Engineer: The target is a branched-chain amino acid aminotransferase from Bacillaceae.

Target sequence: MDFQEAYVERCDKETENVLAVEEASFLNNKISYFKEHKNEYMYIELDAFEAVKIDGLTLEMDDVFGTYSVMAGLKLQKKWEAAIKNFLDENLSGEGPKYSMLFNQQDGLWDLNFTLNYLTSFEENESISKAVQIIIDFLATLNNHIK

Starting binder: GRSLAVLERLERRRLWALFKAKAKEIMDDYEAKRAASGGGEEAEAILREYKARMKKAMEDDEARVRALRPEQAERRRQ

Structure prediction before any mutation:
């Protein structure tokens, strides 16, 4: 995975402060970094996000369920609500909450949250960059399904 | 960096975290009751209660998000 153009912020969950603007090489860390630093989340911008219609992506550890949570603004029209929900229902599998999506009329996009661990392609020993690629691939499949 | 839209989304993320904490509580209670159950009608009642509590938790989450949106719009005008 080569995201050399990535813009990466490491942020504090409690204060929302940017702790550091990281070099793209931060993405070479294991995703378990966030299990060891539960007070942090990552915000990332990538050129590749345009093709999958998201404005940016956050990744954090959910200490309650021991899973990774992904949040993004998904640029799909409200009329696709049922199709998006059906896709998510079919492609996320787990015992806890799988996803939340709420249309934000002010910004014209979906506030999408989903549990990364509930994708069959995800493995916990992966790098952050691999996890990001898995998310991009998942969203690409979603977008192809919606058209 | 993070736009105003992203920061407001992060505020809604916190509400999602509150829902997940409540959902975990409901799930743990269900598992404990199920494990102690003798089966049959008792097990069915426990499952119905679990589903009702989870539905209520989801509705409460939606209400919290709905209440937050007018506040965010007003703050943007400030």

Analyst: All structures and binding effects here are computed predictions, untested by experiment.

Engineer: If I introduce F19Q and A21E into the binder, does predicted binding go down?

Analyst: No, it holds steady. On the binder's first helix, F19 rests against target P97 and A21 grazes target V64. Neither replacement keeps a lasting contact, so these contacts seem dispensable. The starting design remains the running best.

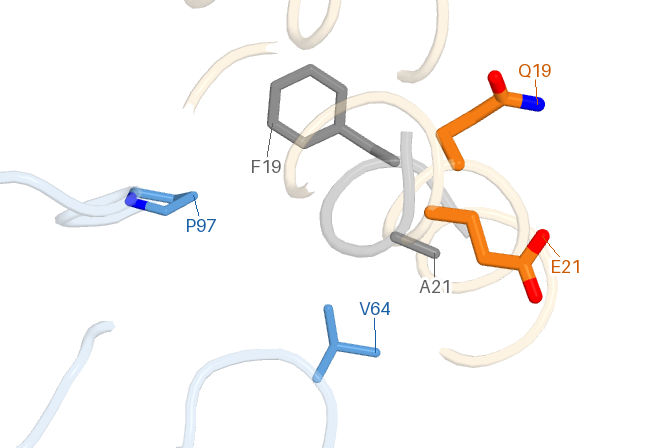
F19Q and A21E with target V64 and P97; in close-ups, old side chains are gray, new ones orange and target residues blue. In every panel, a dashed line is a polar contact in that particular model; the description keeps to bonds found in a majority of the models.

Engineer: Does R9L tend to improve or spoil binding?

Analyst: It is predicted to spoil it. Binder R9, on the first helix, forms salt bridges with target D55 and D111. Leucine keeps only the packing against target M71, and binder R12 also loses its bridge to D111. This acidic patch appears to want a positive charge.

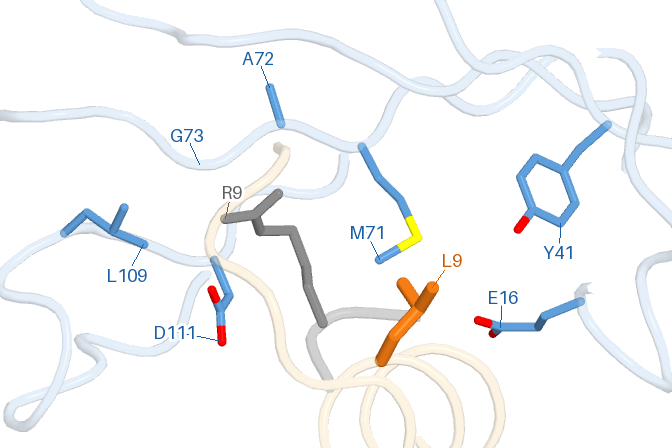
R9L with target residues including M71, A72 and D111.

Engineer: Is binding enhanced by M27I?

Analyst: No, it is essentially unaltered in the model. Further along that helix, methionine lies against target F65 and G96. The shorter, branched isoleucine reaches only F65, which apparently suffices.

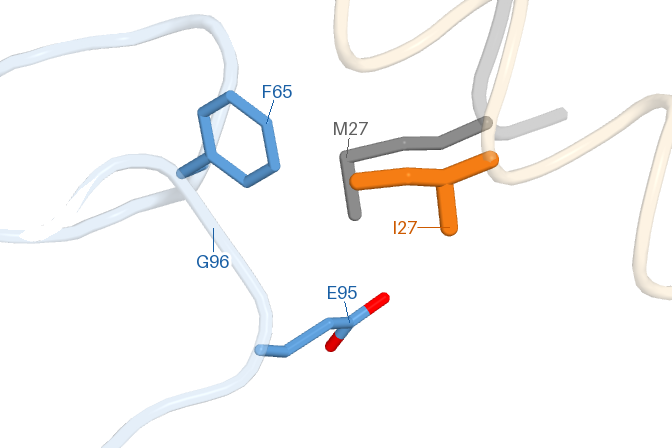
M27I with target F65, E95 and G96.

Engineer: Will R2N with K24I let the binder engage more strongly?

Analyst: No, far less strongly by prediction, and the mutant has no reliable docked position. In the original, R2 on the binder's opening loop pairs with target E9 and E16, while K24 lies against target V64 and F65. Losing those charge pairs could be costly, but this mutant cannot separate the two mutations.

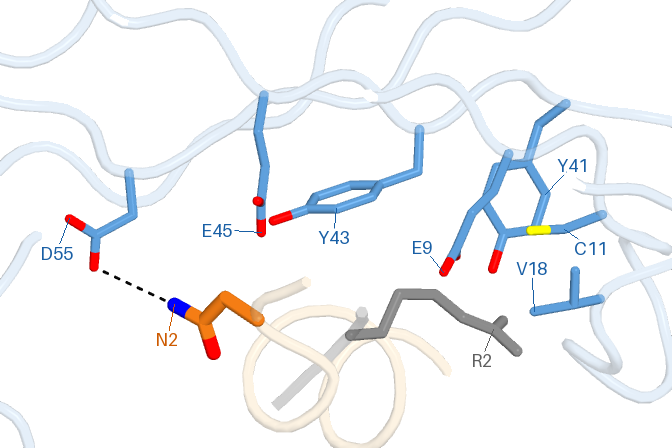
R2N with target residues including E9, Y41 and Y43.

Engineer: Is binding impaired by R13Y with R14S?

Analyst: Yes, the model has it impaired. Both first-helix arginines form salt bridges with target E16, and R13 also with E60. Tyrosine hydrogen-bonds to E60 and packs against target M71 and N113, but serine loses touch. Removing so much positive charge beside these acids may be the cost.

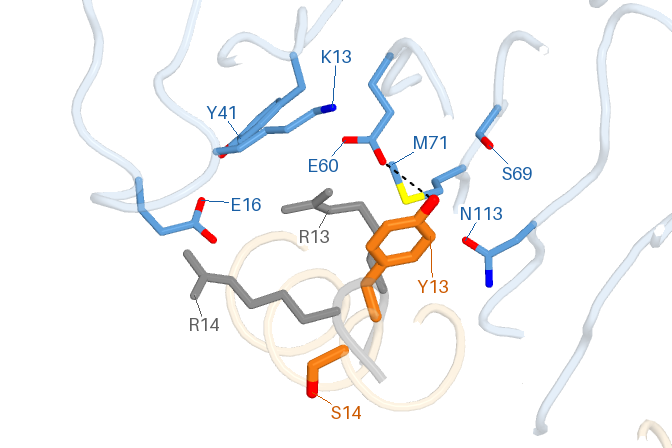
R13Y and R14S with target residues including E16, E60 and M71.

Engineer: Is complex formation favoured or disfavoured by W16V?

Analyst: Neither, according to the prediction. The binder's tryptophan, midway along the first helix, covers target P97, Y99, S100 and N113, whereas valine only brushes the last two. The contacts don't explain why losing so much packing costs so little.

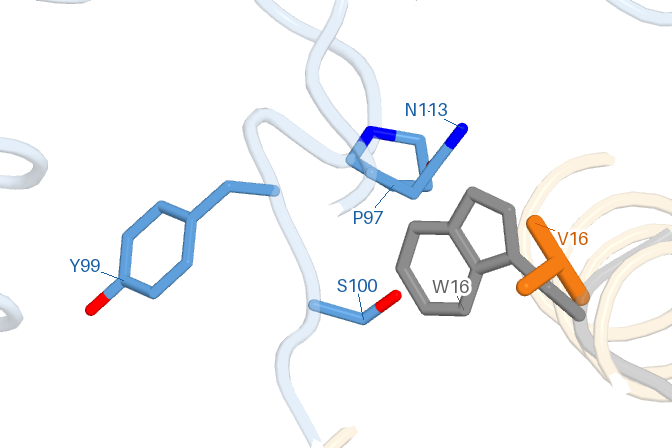
W16V with target P97, Y99, S100 and N113.

Engineer: If I introduce K24L and R76L, does binding go down?

Analyst: Yes, it is predicted to drop. Leucine at binder position 24 preserves the packing on target V64 and F65. At 76, on the second helix, it gives up arginine's contact with target Q106 and salt bridge to D107. That loss is the likelier cause, though it isn't isolated.

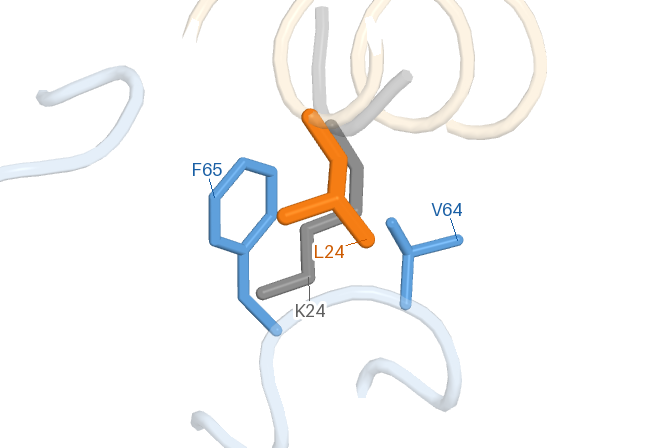
K24L with target V64 and F65.

Engineer: Does A21P tend to improve binding or spoil it?

Analyst: The prediction is that it spoils it. Alanine's faint contact with target V64 disappears, and binder W16 comes away from target Y99. Proline lacks the backbone NH that a helix needs, so it probably distorts the first helix.

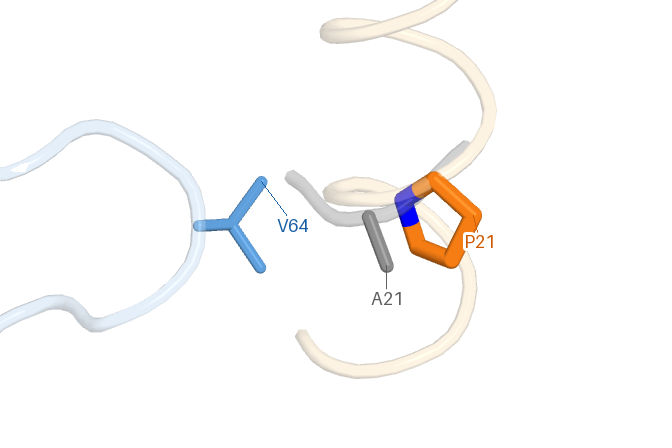
A21P with target V64.

Engineer: Is binding enhanced by D61Y?

Analyst: Yes, predicted binding is greatly enhanced. The aspartate on the binder's second helix has no lasting partner, whereas tyrosine packs against target L102. Binder E62 also gains contact with L102, and binder R69 with target N104. Covering a hydrophobic strand residue probably helps, as may removing a negative charge near an acidic target. This mutant becomes the running best.

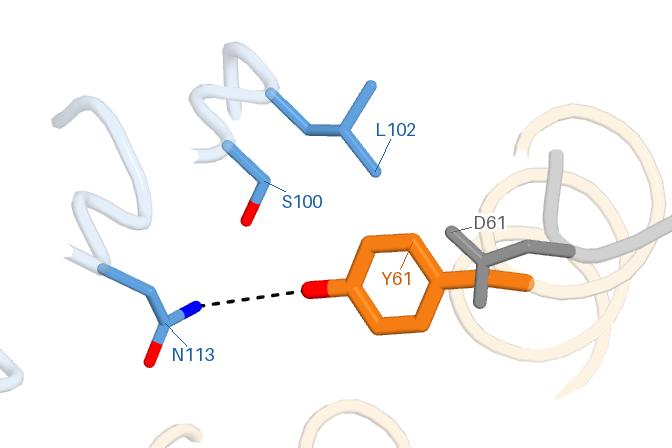
D61Y with target S100, L102 and N113.

Engineer: Will adding R69P and A73M make it engage more strongly?

Analyst: No, about as strongly in the model. Binder R69 hydrogen-bonds to the backbone of target F103 and lies against N104, while A73 skims target Q106. Neither replacement holds a contact, though binder P70 now packs against Q106, perhaps compensating.

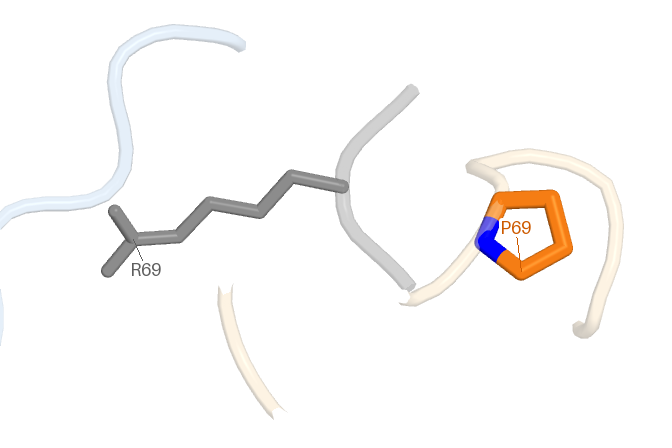
R69P, with the old binder laid onto the new pose and no target residue close enough to draw.

Engineer: Is binding impaired by R69K?

Analyst: Yes, it is predicted to be impaired. Lysine keeps the charge but loses the contacts with target F103 and N104. The proline mutant loses those without penalty, so they don't explain this alone. Packing also slips at binder R2, R9 and K20, which may contribute.

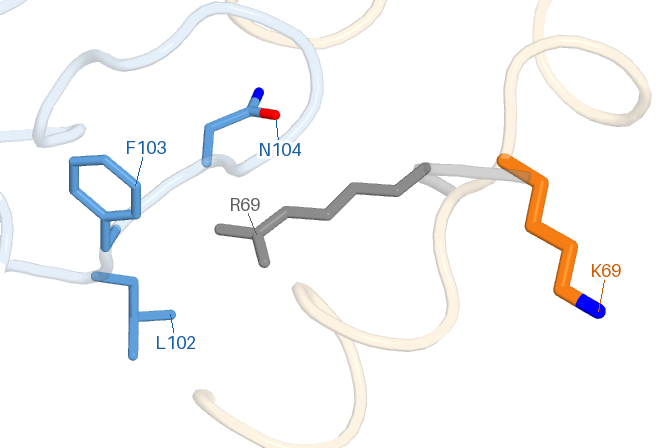
R69K with target L102, F103 and N104.

Engineer: Is complex formation favoured or disfavoured by R13H?

Analyst: Favoured, by prediction. Binder R13 bridges to target E16 and E60 but also lies against the positively charged target K13. Histidine gives up the salt bridges, hydrogen-bonds to target E60 and N113, and stays against M71. A compact, mostly neutral ring may fit this mixed surface better. R13H joins D61Y in the running best.

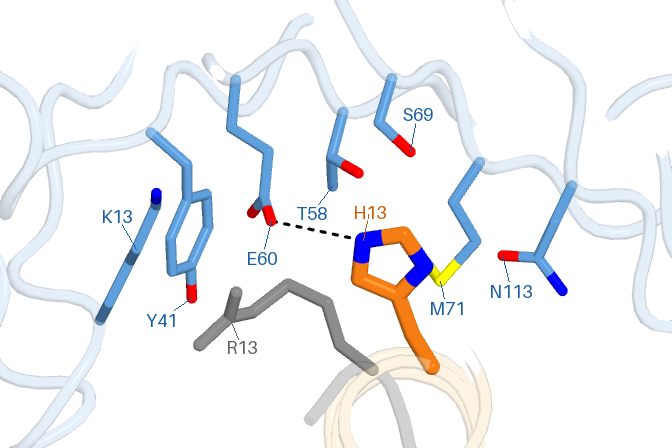
R13H with target residues including K13, E60, M71 and N113.

Engineer: If I introduce R2E, does binding go down?

Analyst: Yes, it drops sharply in the model, and the binder shifts position. Arginine pairs with target E9 and E16, hydrogen-bonds to Y41 and packs against C11 and Y43. Glutamate keeps none of this and is presumably repelled by the acids. Binder R9 also loses its bridge to target D55. This isolates R2 as important, consistent with the earlier mutant containing R2N.

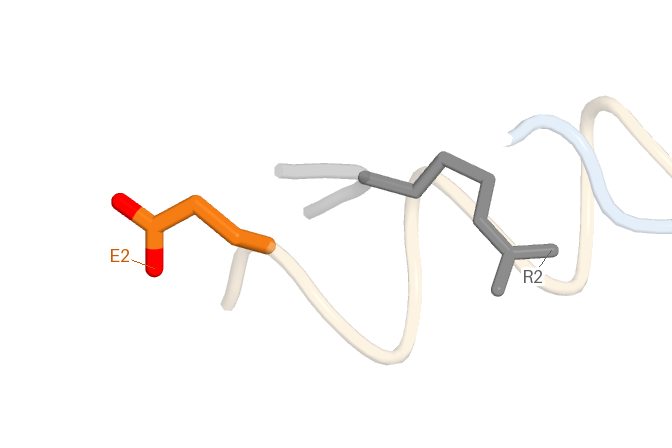
R2E, with the old binder laid onto the new pose and no target residue close enough to draw.

Engineer: Does F19W tend to improve or spoil binding?

Analyst: It is expected to spoil it. Both rings rest on target P97, but with tryptophan, binder Y61 loses packing against target S100 and binder E62 against L102. The extra bulk may nudge the second helix.

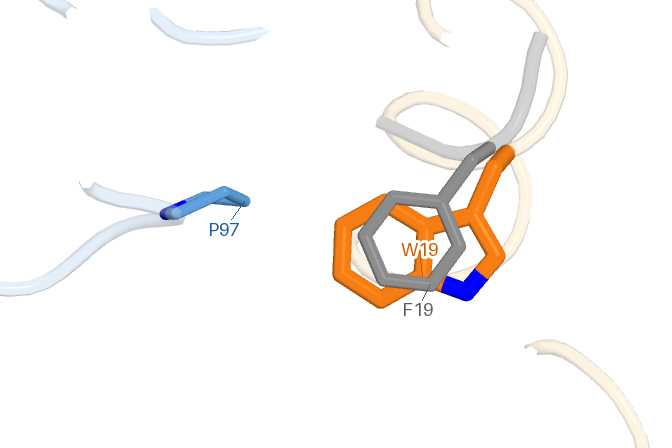
F19W with target P97.

Engineer: Is binding enhanced by G1D?

Analyst: No, predicted binding is essentially unaltered. The binder's first residue only skirts target Y7, E9, Y43 and E45. Aspartate makes a backbone hydrogen bond to Y7 but puts its charge near E9, and the effects may cancel.

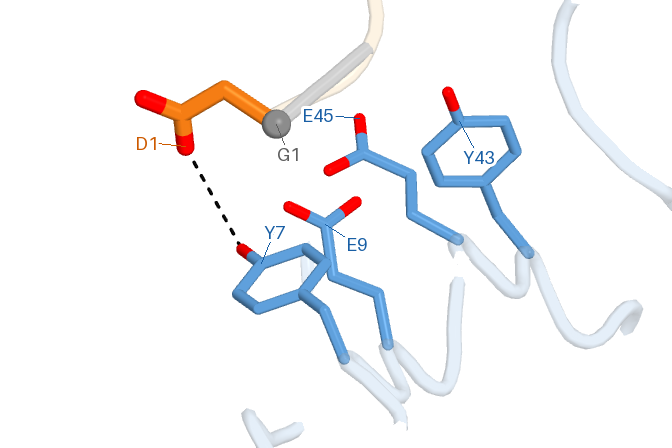
G1D with target Y7, E9, Y43 and E45.

Engineer: Will R69M with P70A let the binder engage more strongly?

Analyst: Yes, more strongly, the model suggests. In the running best, binder R69 no longer has a steady partner, whereas methionine packs against target F103 and N104. Alanine gives up proline's slight contact with target Q106, and binder R76 regains Q106 and D107. Nonpolar packing and a more regular second helix could both help, so neither mutation gets sole credit. Both enter the running best.

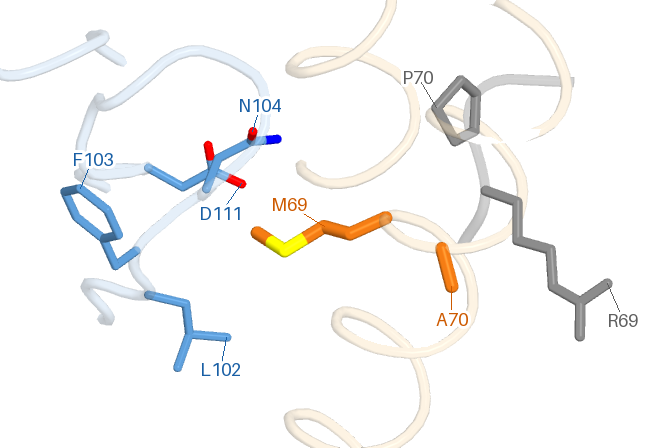
R69M and P70A with target L102, F103, N104 and D111, the old binder laid onto the new pose.

Engineer: Is binding impaired by L10F?

Analyst: No, it is preserved in the prediction. Binder L10 packs against target Y41 and M71, and phenylalanine extends to K13, E16 and T58. Meanwhile binder G1 and K20 lose hydrogen bonds to target E45 and S69, respectively, possibly offsetting the wider coverage.

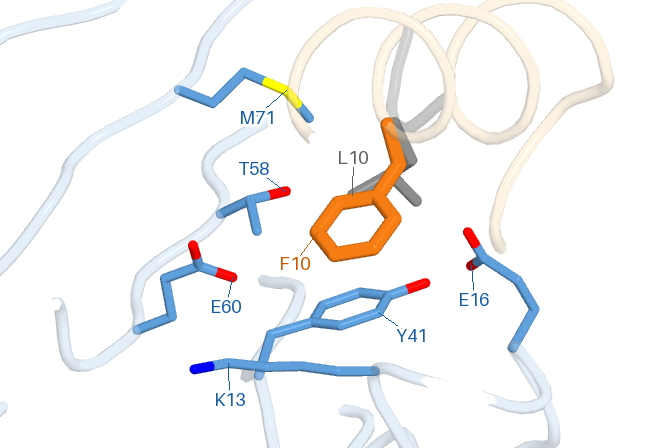
L10F with target residues including Y41, T58 and M71.

Engineer: Is complex formation favoured or disfavoured by K24R?

Analyst: Neither; modelled formation is unaffected. Arginine lies against target V64 and F65 just as lysine does, suggesting that the hydrocarbon stretch they share provides the contact.

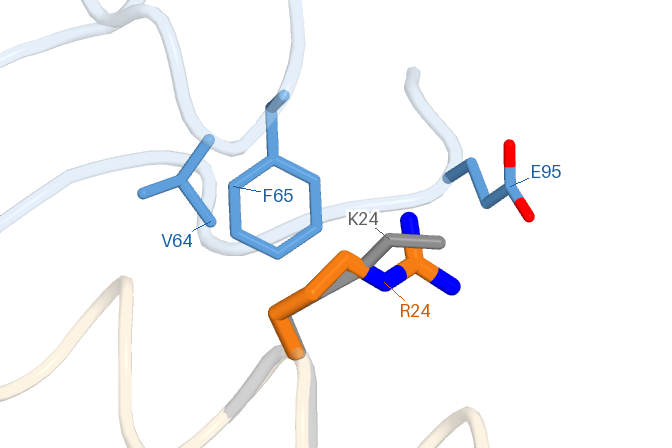
K24R with target V64, F65 and E95.

Engineer: If I introduce H13M and K20L, does binding go down?

Analyst: No, it is predicted to hold steady. Methionine trades histidine's hydrogen bonds for packing against target T58, E60, S69 and M71. Leucine keeps lysine's packing against target D62, F65 and P97, but loses the salt bridge to D62 and hydrogen bond to S69. Nonpolar contact may make up for the polar losses, so the running best stands.

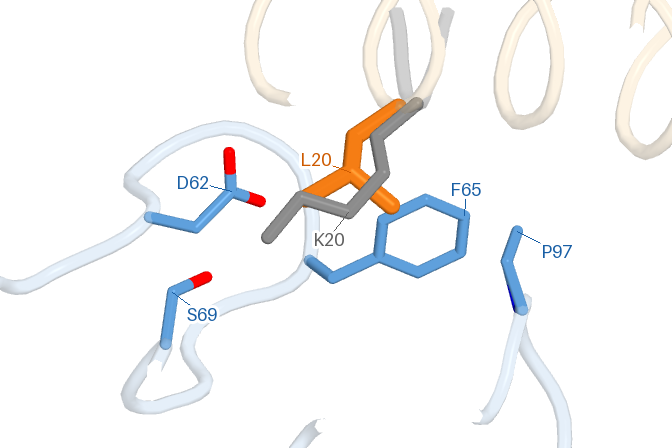
K20L with target D62, F65, S69 and P97.

Engineer: Which design is best overall?

Analyst: The one carrying R13H, D61Y, R69M and P70A. It has a confidently modelled interface and is predicted to bind far better than the start.

Final binder: GRSLAVLERLERHRLWALFKAKAKEIMDDYEAKRAASGGGEEAEAILREYKARMKKAMEDYEARVRALMAEQAERRRQ

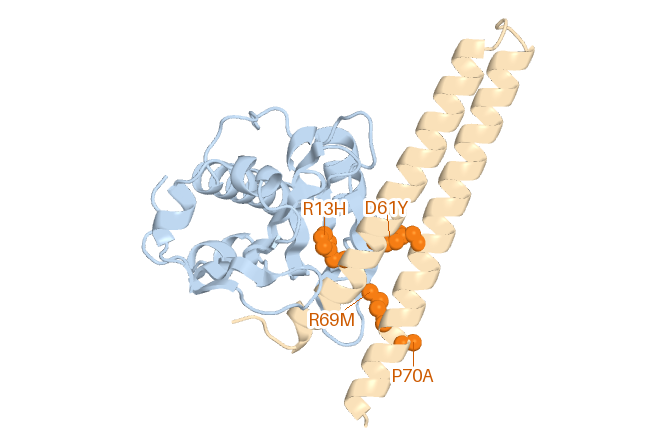
The final complex, with the target pale blue, the binder pale orange and side chains that differ from the start as orange spheres.

Engineer: What does this target want from a binder?

Analyst: The predictions favour arginine at binder position 2, facing target E9 and E16, and at 9, facing target D55 and D111. Keeping binder R14 and R76 also looks prudent, though both change only in paired mutations. At binder position 13 they prefer histidine to arginine, beside target E60, M71 and N113, with methionine tolerated alongside K20L.

On the second helix they favour packing against the target's L102 to N104 stretch: tyrosine at 61, the largest predicted gain, and methionine at 69 together with alanine at 70. Binder positions 10, 16, 24 and 27 accept some variation, so more contact does not guarantee stronger predicted binding.

They argue against an acid at binder position 2, leucine at 9, tryptophan at 19, proline within the helix at 21 and lysine at 69.